# Side-chain replacements in a minibinder against a chorismate mutase domain

The target is a chorismate mutase domain-containing protein from Amycolatopsis.

Target sequence: MPEQQGTLDFRTDRARIDQLDQSIIALLRQRLEISRSIQQRRTETGGARIAEGREEAVIGRYRDALGGTGGALAETLLRLCRGTEPGRTRP

Starting minibinder: SSSLSSSERDEEAMLIAIATVARAAILKQKGSGYTDEDFDEYFDRTREKIKGSPRALAEFERLIAAFRS

Predicted structure:
Amino acid sequence: MPEQQGTLDFRTDRARIDQLDQSIIALLRQRLEISRSIQQRRTETGGARIAEGREEAVIGRYRDALGGTGGALAETLLRLCRGTEPGRTRP
Amino acid sequence: SSSLSSSERDEEAMLIAIATVARAAILKQKGSGYTDEDFDEYFDRTREKIKGSPRALAEFERLIAAFRS
């Protein structure tokens, strides 16, 4: 009888998938930190710079690589880079 | 109680959601032989990991919809 591929594959591959996913998340976090540093500098120089063309370029790259799913991924990532400001204080 | 704030947990969950759909998209593009049921199982595991973040769950479902369209 043939060995079960679908169920055993996930168990055997799970540790490898977890390691790869951790690496992907680490790279995404690094990208997020860099993007936030850039955004902070724009705020300190008196407002928004021309960010819209850069964001369109990022979305385009993801779409070229992964199609419509890539575009959606890039939009979500850019929203995360822009919209989260933890540590906001209230005097 | 938690060592991470609610905002930090949402961010971590969002990164997990993005990584999951990115990997699924790569596997599908390569013709990996994974079935829709295999992807559903992978997505269910991520849902369990991020269930504490309603924001991340909502975005994850949006990303899955794009993946399947």
């Amino acid at each position: 009888m043939p060995e079960q591929q679908g169920t055993l594959d996930f168990r055997t591959d799970r540790a490898r998938i977890d390691q790869l996913d951790q690496s992907i998340i680490a790279l995404l976090r690094q990208r997020l930190e860099i993007s936030r540093s850039i955004q902070q500098r724009r705020t300190e120089t008196g407002g928004a710079r021309i960010a819209e063309g850069r964001e369109e370029a990022v979305i385009g790259r993801y779409r070229d690589a992964l199609g419509g799913t890539g575009g959606a991924l890039a939009e979500t990532l850019l929203r995360l880079c822009r919209g989260t400001e933890p540590g906001r204080t209230r005097p | 109680s938690s060592s991470l704030s609610s905002s930090e947990r949402d961010e971590e969950a969002m990164l997990i959601a993005i990584a999951t759909v990115a990997r699924a998209a790569i596997l599908k593009q390569k013709g990996s032989g994974y079935t829709d049921e295999d992807f559903d199982e992978y997505f269910d595991r991520t849902r369990e990991k991020i269930k504490g973040s309603p924001r991340a769950l909502a975005e994850f479902e949006r990303l899955i919809a794009a993946f399947r369209s």

Every structure and every effect on binding described here is computed, not measured.

## Glu11 to Val and Tyr42 to Arg

By the model, this candidate is about as likely to bind as the starting design, which remains the running best. In the binder's first helix, Val11 gives up a salt bridge with target Arg36 and only grazes target Leu32. In the second helix, Arg42 trades packing on target Ile17 and a hydrogen bond to target Asp21 for a salt bridge with target Asp18. Binder Arg23 now pairs with that Asp21, so gains and losses may cancel.

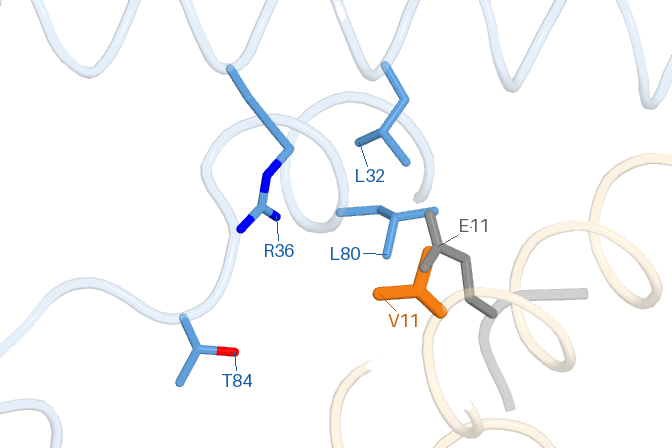
Glu11 to Val, with the old side chain in gray, the new one in orange and target Leu32, Arg36 and Leu80 in blue. Only one of the repeated predictions is pictured each time, with dashes for its possible hydrogen bonds; the text follows the consensus of the predictions, so the two can differ.

## Glu12 to Gln and Arg55 to Ile

The predicted chance of binding hardly moves, and neither replacement is kept. Gln12 turns a salt bridge with target Arg29 into a hydrogen bond, apparently an adequate substitute. Arg55, in the binder's third helix, only brushes target Thr84, so little is lost when isoleucine finds no partner.

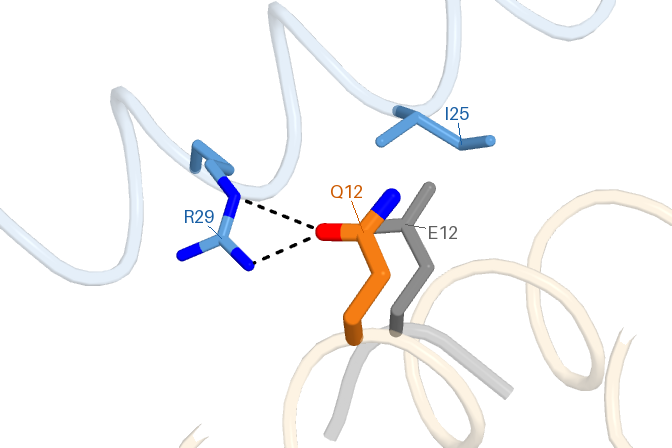
Glu12 to Gln, beside target Ile25 and Arg29.

## Ala19 to Leu and Arg62 to Glu

The model finds this candidate far less likely to bind and cannot place it reliably. Binder Ala19 rests against target Ile24, where leucine may not fit. Glutamate at 62 might be expected to relieve repulsion from target Arg79, which makes crowding at 19 the more plausible cause, though the two are not separated.

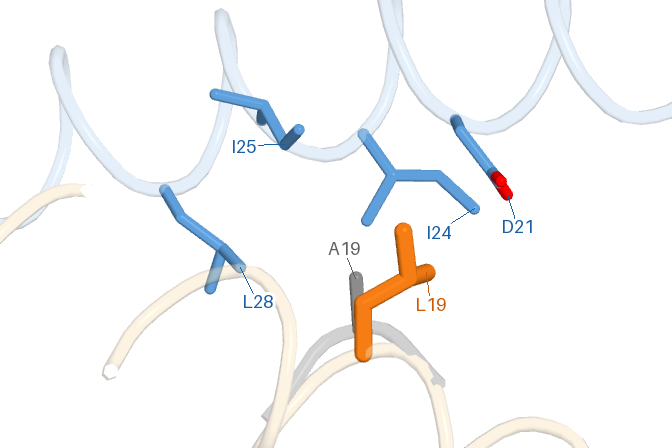
Ala19 to Leu, among target Asp21, Ile24, Ile25 and Leu28.

## Ile16 to Arg and Ala22 to Ile

Binding becomes more likely in the model, and this candidate is the new running best. Both replacements lie in the first helix. Ile22 keeps alanine's contact with target Leu73 and also reaches target Leu28, plausibly filling a hydrophobic gap. Arginine has a long aliphatic stem, and at 16 it still packs against target Ile25. Binder Leu27 and Tyr42 also gain contact with target Phe10. The credit belongs to the pair.

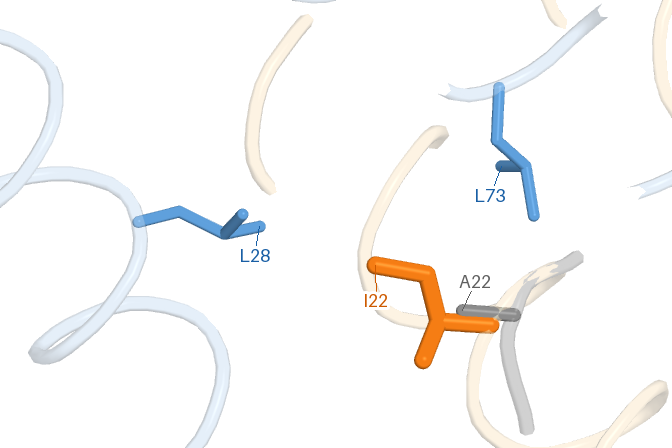
Ala22 to Ile, with target Leu28 and Leu73.

## Glu12 to Pro and Tyr34 to Phe

This pair leaves the modelled likelihood of binding about level and is not carried forward. Pro12 loses the salt bridge with target Arg29, again suggesting that it is dispensable. In the binder's loop, the ring at 34 shifts from target Leu8 and Phe10 to target Ile17, perhaps an even exchange of hydrophobic contacts.

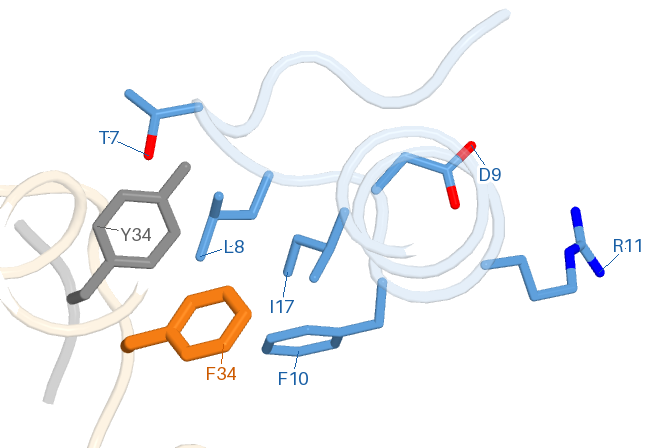
Tyr34 to Phe, near target Leu8, Phe10 and Ile17.

## Arg16 to Tyr and Val21 to Phe

The candidate is predicted to be much less likely to bind than the running best. Tyr16 loses hold of target Ile25. Phe21 keeps valine's contact with target Leu73 and adds target Thr69, but binder Leu63 comes away from Leu73. The bulky ring may be displacing neighboring packing.

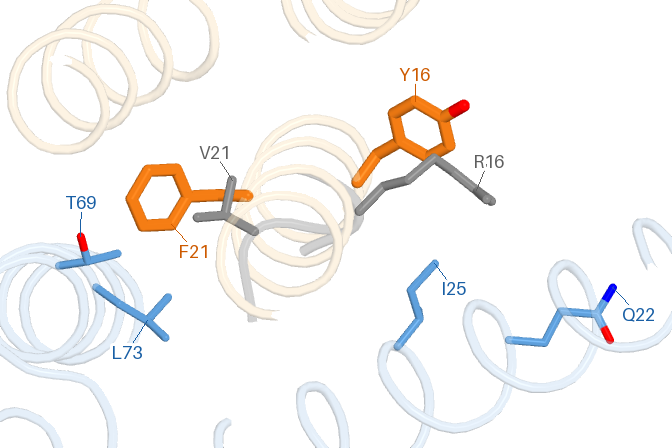
Val21 to Phe and Arg16 to Tyr, with target Ile25, Thr69 and Leu73.

## Arg45 to Asn and Glu59 to Thr

The computed chance of binding falls sharply, and no dependable complex emerges. Binder Arg45 lies against target Arg14 despite their like charges. Glu59, in the third helix, hydrogen-bonds to target Thr76 and forms a salt bridge with target Arg79. Short, neutral threonine cannot supply that bridge, which may explain part of the fall.

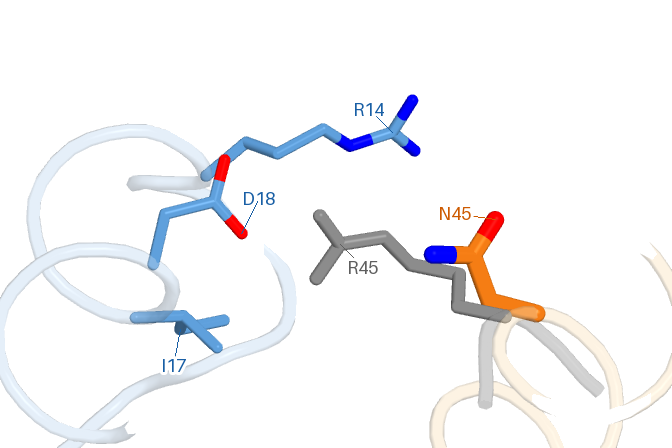
Arg45 to Asn, laid onto the earlier design's pose beside target Arg14, Ile17 and Asp18.

## Leu15 to Phe and Arg62 to Gln

By the model, these replacements make binding less likely. Phe15, in the first helix, keeps leucine's contacts with target Arg29 and Leu80 and adds target Ile25, Leu28 and Leu32. Gln62 removes a like charge near target Arg79 but makes no lasting contact. Binder Glu59 loses its hydrogen bond to target Thr76, so the wider packing may come at the cost of fit elsewhere.

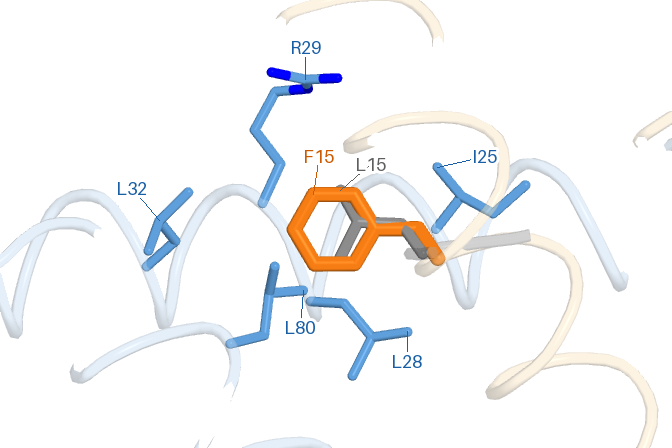
Leu15 to Phe, among target Ile25, Leu28, Arg29, Leu32 and Leu80.

## Tyr42 to Asp and Arg45 to Trp

The model rates this candidate more likely to bind, and it becomes the running best. Trp45 lies against target Arg14 as arginine does, but offers an aromatic face in place of a repelling charge. Asp42 abandons tyrosine's contacts with target Phe10, Ile17 and Asp21. A benefit at 45 may outweigh that loss, though neither replacement is tested alone.

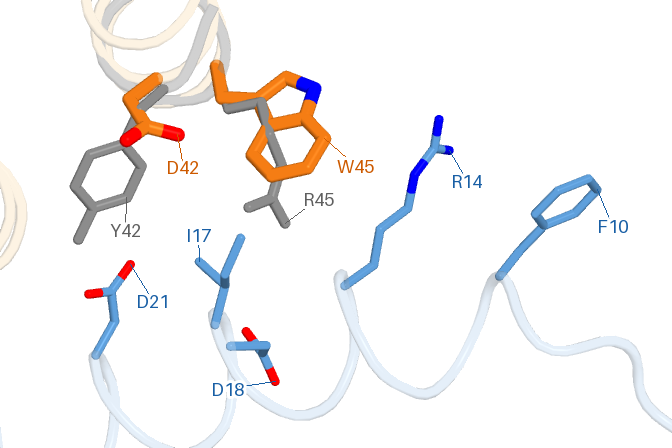
Tyr42 to Asp and Arg45 to Trp, with target Phe10, Arg14, Ile17 and Asp21.

## Arg16 to Ile, Gln29 to Glu and Asp42 to Tyr

Together these lower the predicted likelihood of binding. Tyr42 recovers target Ile17 and Asp21, and Ile16 still meets target Ile25. Glu29, in the first helix, touches target Leu66 but loses the hydrogen bond to the backbone of target Ala65. Glutamate lacks glutamine's amide donor, one possible reason for the decline.

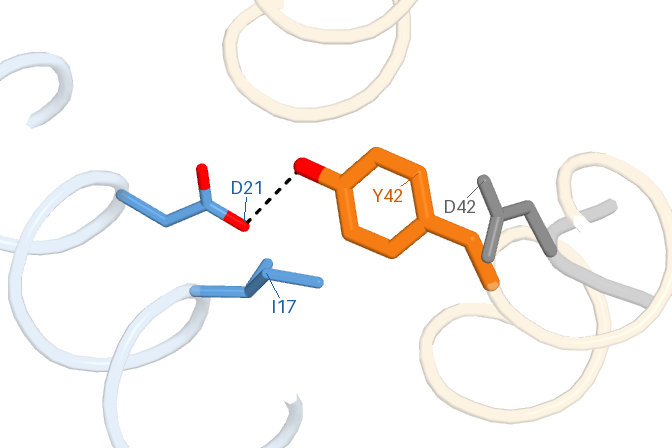
Asp42 to Tyr, beside target Ile17 and Asp21.

## Ile22 to Pro, Glu59 to Pro and Phe67 to Leu

Binding is far less likely by the model, which settles on no trustworthy arrangement. In the running best, Ile22 contacts target Leu28 and Leu73, Glu59 holds target Thr76 and Arg79, and Phe67 rests on target Thr69. Proline cannot donate a backbone hydrogen bond, so it probably distorts both the first and third helices.

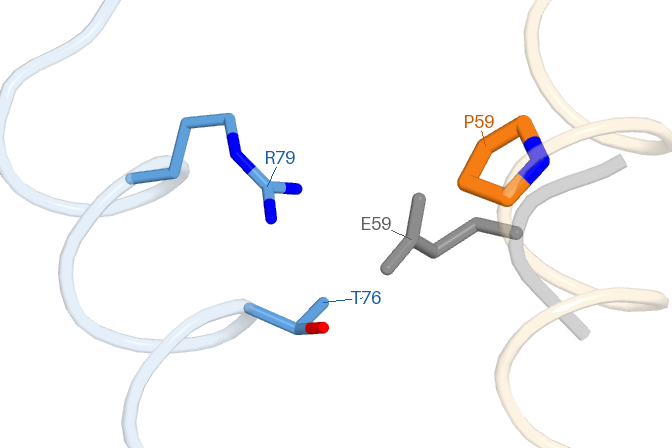
Glu59 to Pro, laid onto the earlier design's pose near target Thr76 and Arg79.

## Ile18 to Trp and Gln29 to Met

This candidate is much less likely to bind in the prediction, and its placement is uncertain. Binder Ile18 nestles among target Leu28, Thr76 and Leu77, where tryptophan is probably too large. Methionine also cannot reproduce the hydrogen bond from binder Gln29 to the backbone of target Ala65.

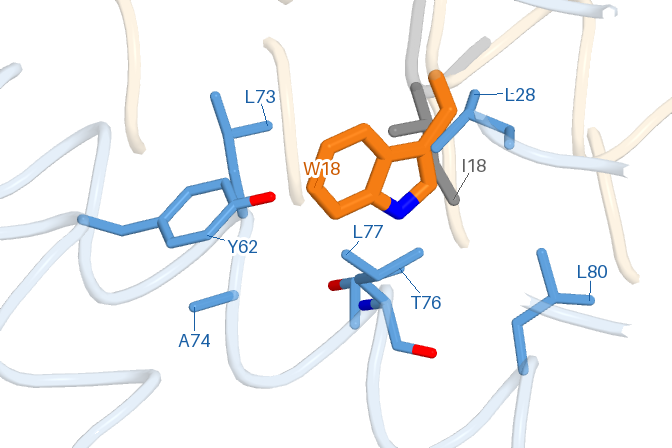
Ile18 to Trp, among target Leu28, Leu73, Thr76, Leu77 and Leu80.

## Leu15 to Lys, Ile26 to Val and Arg62 to Lys

The modelled chance of binding drops. Lys15 keeps some of leucine's packing but loses target Leu80 and brings a positive charge near target Arg29, seemingly a poor match. Val26, like isoleucine, only skims target Leu66, and Lys62 has no stable partner. Binder Ile22 also loses target Leu28, and Glu59 loses its hydrogen bond to target Thr76.

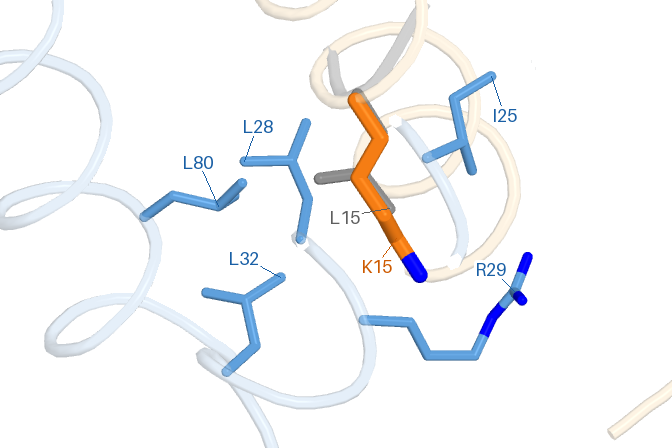
Leu15 to Lys, with target Ile25, Leu28, Arg29, Leu32 and Leu80.

## Leu15 to Met and Val21 to Ile

The model judges this pair less likely to bind than the running best. Met15 retains target Leu28 and Arg29 but lets go of target Ile25, Leu32 and Leu80, while Ile21 meets target Leu73 just as valine does. Leucine's branched shape may therefore matter as well as its hydrophobicity.

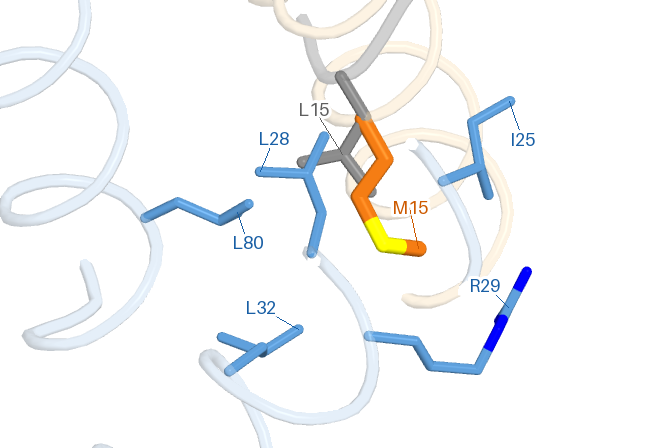
Leu15 to Met, near target Ile25, Leu28, Arg29, Leu32 and Leu80.

## Ile18 to Trp and Arg23 to Trp

With both tryptophans, predicted binding is far less likely, and the model finds no convincing fit. Binder Arg23, in the first helix, lies against target Leu20 and forms a salt bridge with target Asp21, which tryptophan cannot do. Both candidates with Trp18 fare similarly, strengthening the suspicion of crowding around target Leu28 and Leu77.

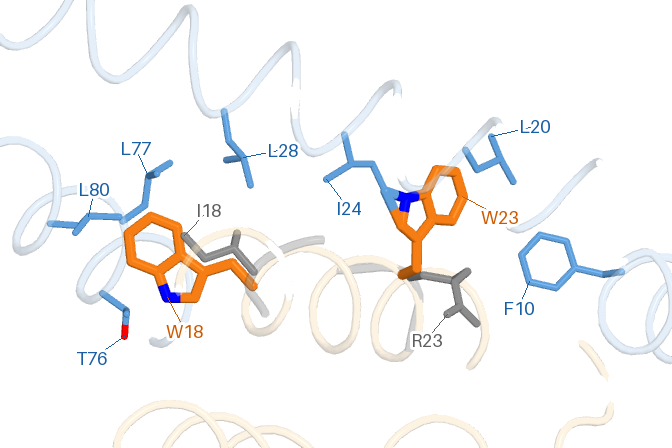
Ile18 to Trp and Arg23 to Trp, with target Leu20, Ile24, Leu28 and Leu77.

## Ala25 to Leu and Glu59 to Trp

The likelihood of binding declines steeply in the model. Leu25 touches target Leu66 and Thr69, as alanine does, but binder Ala66 and Phe67 rearrange their contacts with that threonine, perhaps to accommodate the bulk. Trp59 lies against target Thr76 and Arg79 without glutamate's hydrogen bond or salt bridge, suggesting that packing alone is insufficient there.

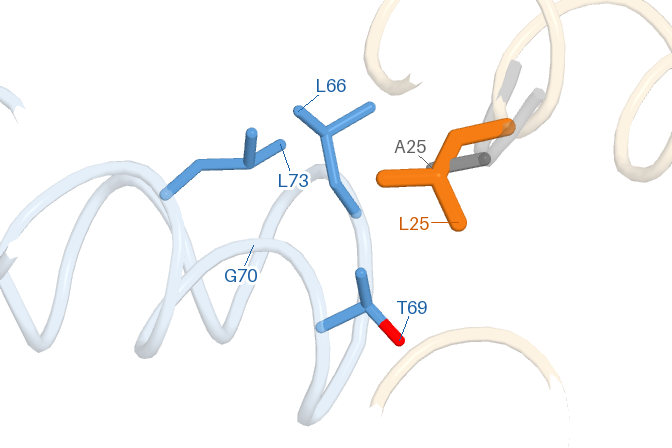
Ala25 to Leu, beside target Leu66, Thr69, Gly70 and Leu73.

## Arg23 to Leu, Asp42 to Tyr and Trp45 to Arg

This candidate is more likely to bind, by the model, and takes over as the running best. Leu23 gives up the salt bridge with target Asp21 and covers target Ile17, Leu20 and Ile24, a hydrophobic patch. Tyr42 again meets target Ile17 and hydrogen-bonds to target Asp21, while Arg45 returns beside target Arg14. Binder Ile22 gains target Ile24, and binder Tyr34 hydrogen-bonds to target Asp13.

Because positions 42 and 45 revert, only Leu23 separates this candidate from the earlier running best that introduced Arg16 and Ile22. The advance over that design can therefore be credited to leucine.

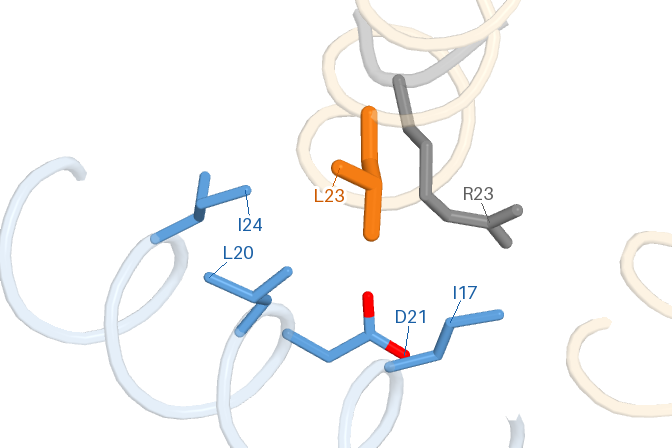
Arg23 to Leu, among target Ile17, Leu20, Asp21 and Ile24.

## Gln29 to Arg and Tyr34 to Trp

Binding is predicted to be about as likely as before, so the running best stands. Binder Arg29 preserves the hydrogen bond to the backbone of target Ala65 and adds packing there and on target Leu66. Trp34 keeps target Phe10 and reaches target Asp9 and Ile17, but loses the hydrogen bond to target Asp13, possibly offsetting those gains.

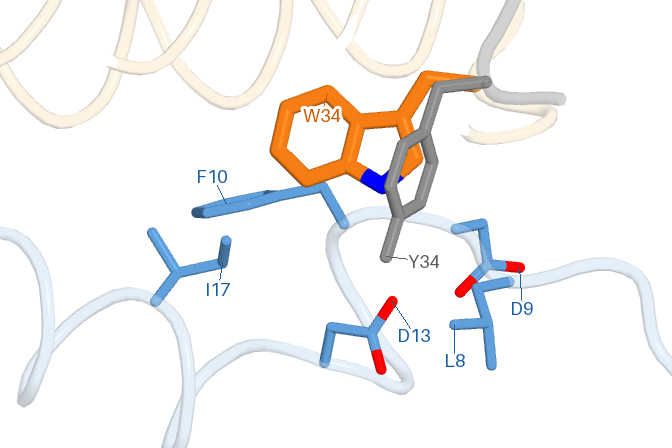
Tyr34 to Trp, near target Asp9, Phe10, Asp13 and Ile17.

## Met14 to Leu, Ile22 to Leu and Ala65 to Lys

The model sees no appreciable change in the chance of binding, and none of these is kept. Leu14 takes over methionine's contact with target Leu80, and binder position 65 stays clear of the target with either side chain. Leu22 keeps target Leu73 but loses target Ile24 and Leu28. The contacts do not explain why that loss is tolerated.

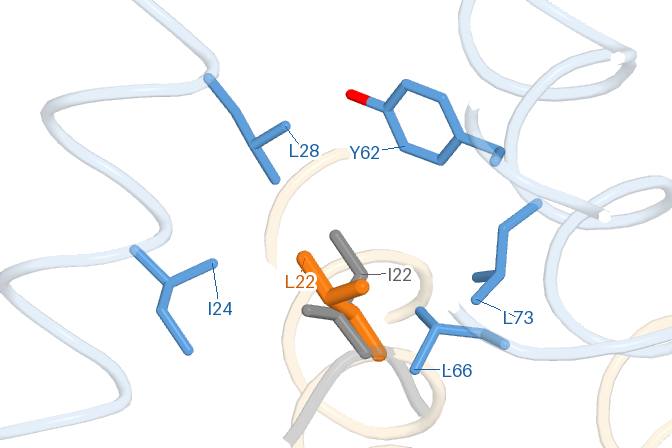
Ile22 to Leu, with target Ile24, Leu28 and Leu73.

## The resulting design and what the target favors

The best design overall is: SSSLSSSERDEEAMLRAIATVILAAILKQKGSGYTDEDFDEYFDRTREKIKGSPRALAEFERLIAAFRS

It carries Ile16 to Arg, Ala22 to Ile and Arg23 to Leu. By the model it is far more likely to bind than the starting design, and its interface is predicted with confidence.

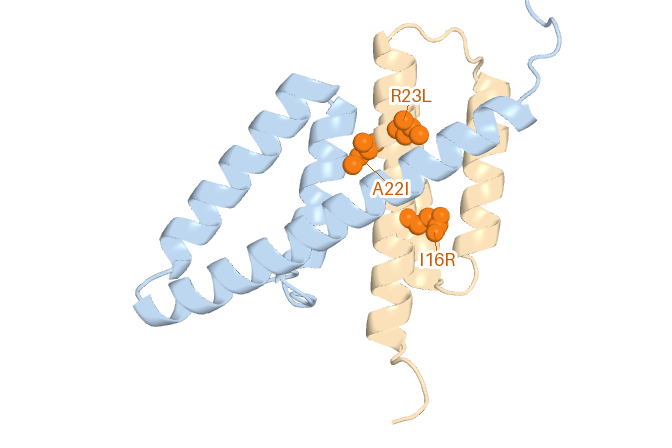
The whole final complex, with the target in pale blue, the binder in pale orange and side chains that differ from the start as orange spheres.

The predictions favor a first helix that lays medium-sized aliphatic side chains on the target's hydrophobic helical surface. Binder Leu15, Ile18, Val21 and isoleucine or leucine at 22 cover the region around target Leu28, Leu73, Leu77 and Leu80. Leu23 extends that face to target Ile17, Leu20 and Ile24, Arg16 rests on target Ile25, and positions 19 and 25 appear best left small.

Around this core, the predictions favor binder Glu59 against target Thr76 and Arg79, and a hydrogen-bond donor at 29 for the backbone of target Ala65. Binder Leu63 and Phe67 add packing from the third helix. Position 12 is tolerant, 34 accepts different aromatic rings, and 42 and 45 allow more than one combination.

The candidates least favored by the model add bulk at 18, 19, 21 or 25, put proline at 22, or remove Glu59, and every candidate replacing Leu15 also declines. Since those replacements all come with others, each is an inferred risk rather than an isolated cause.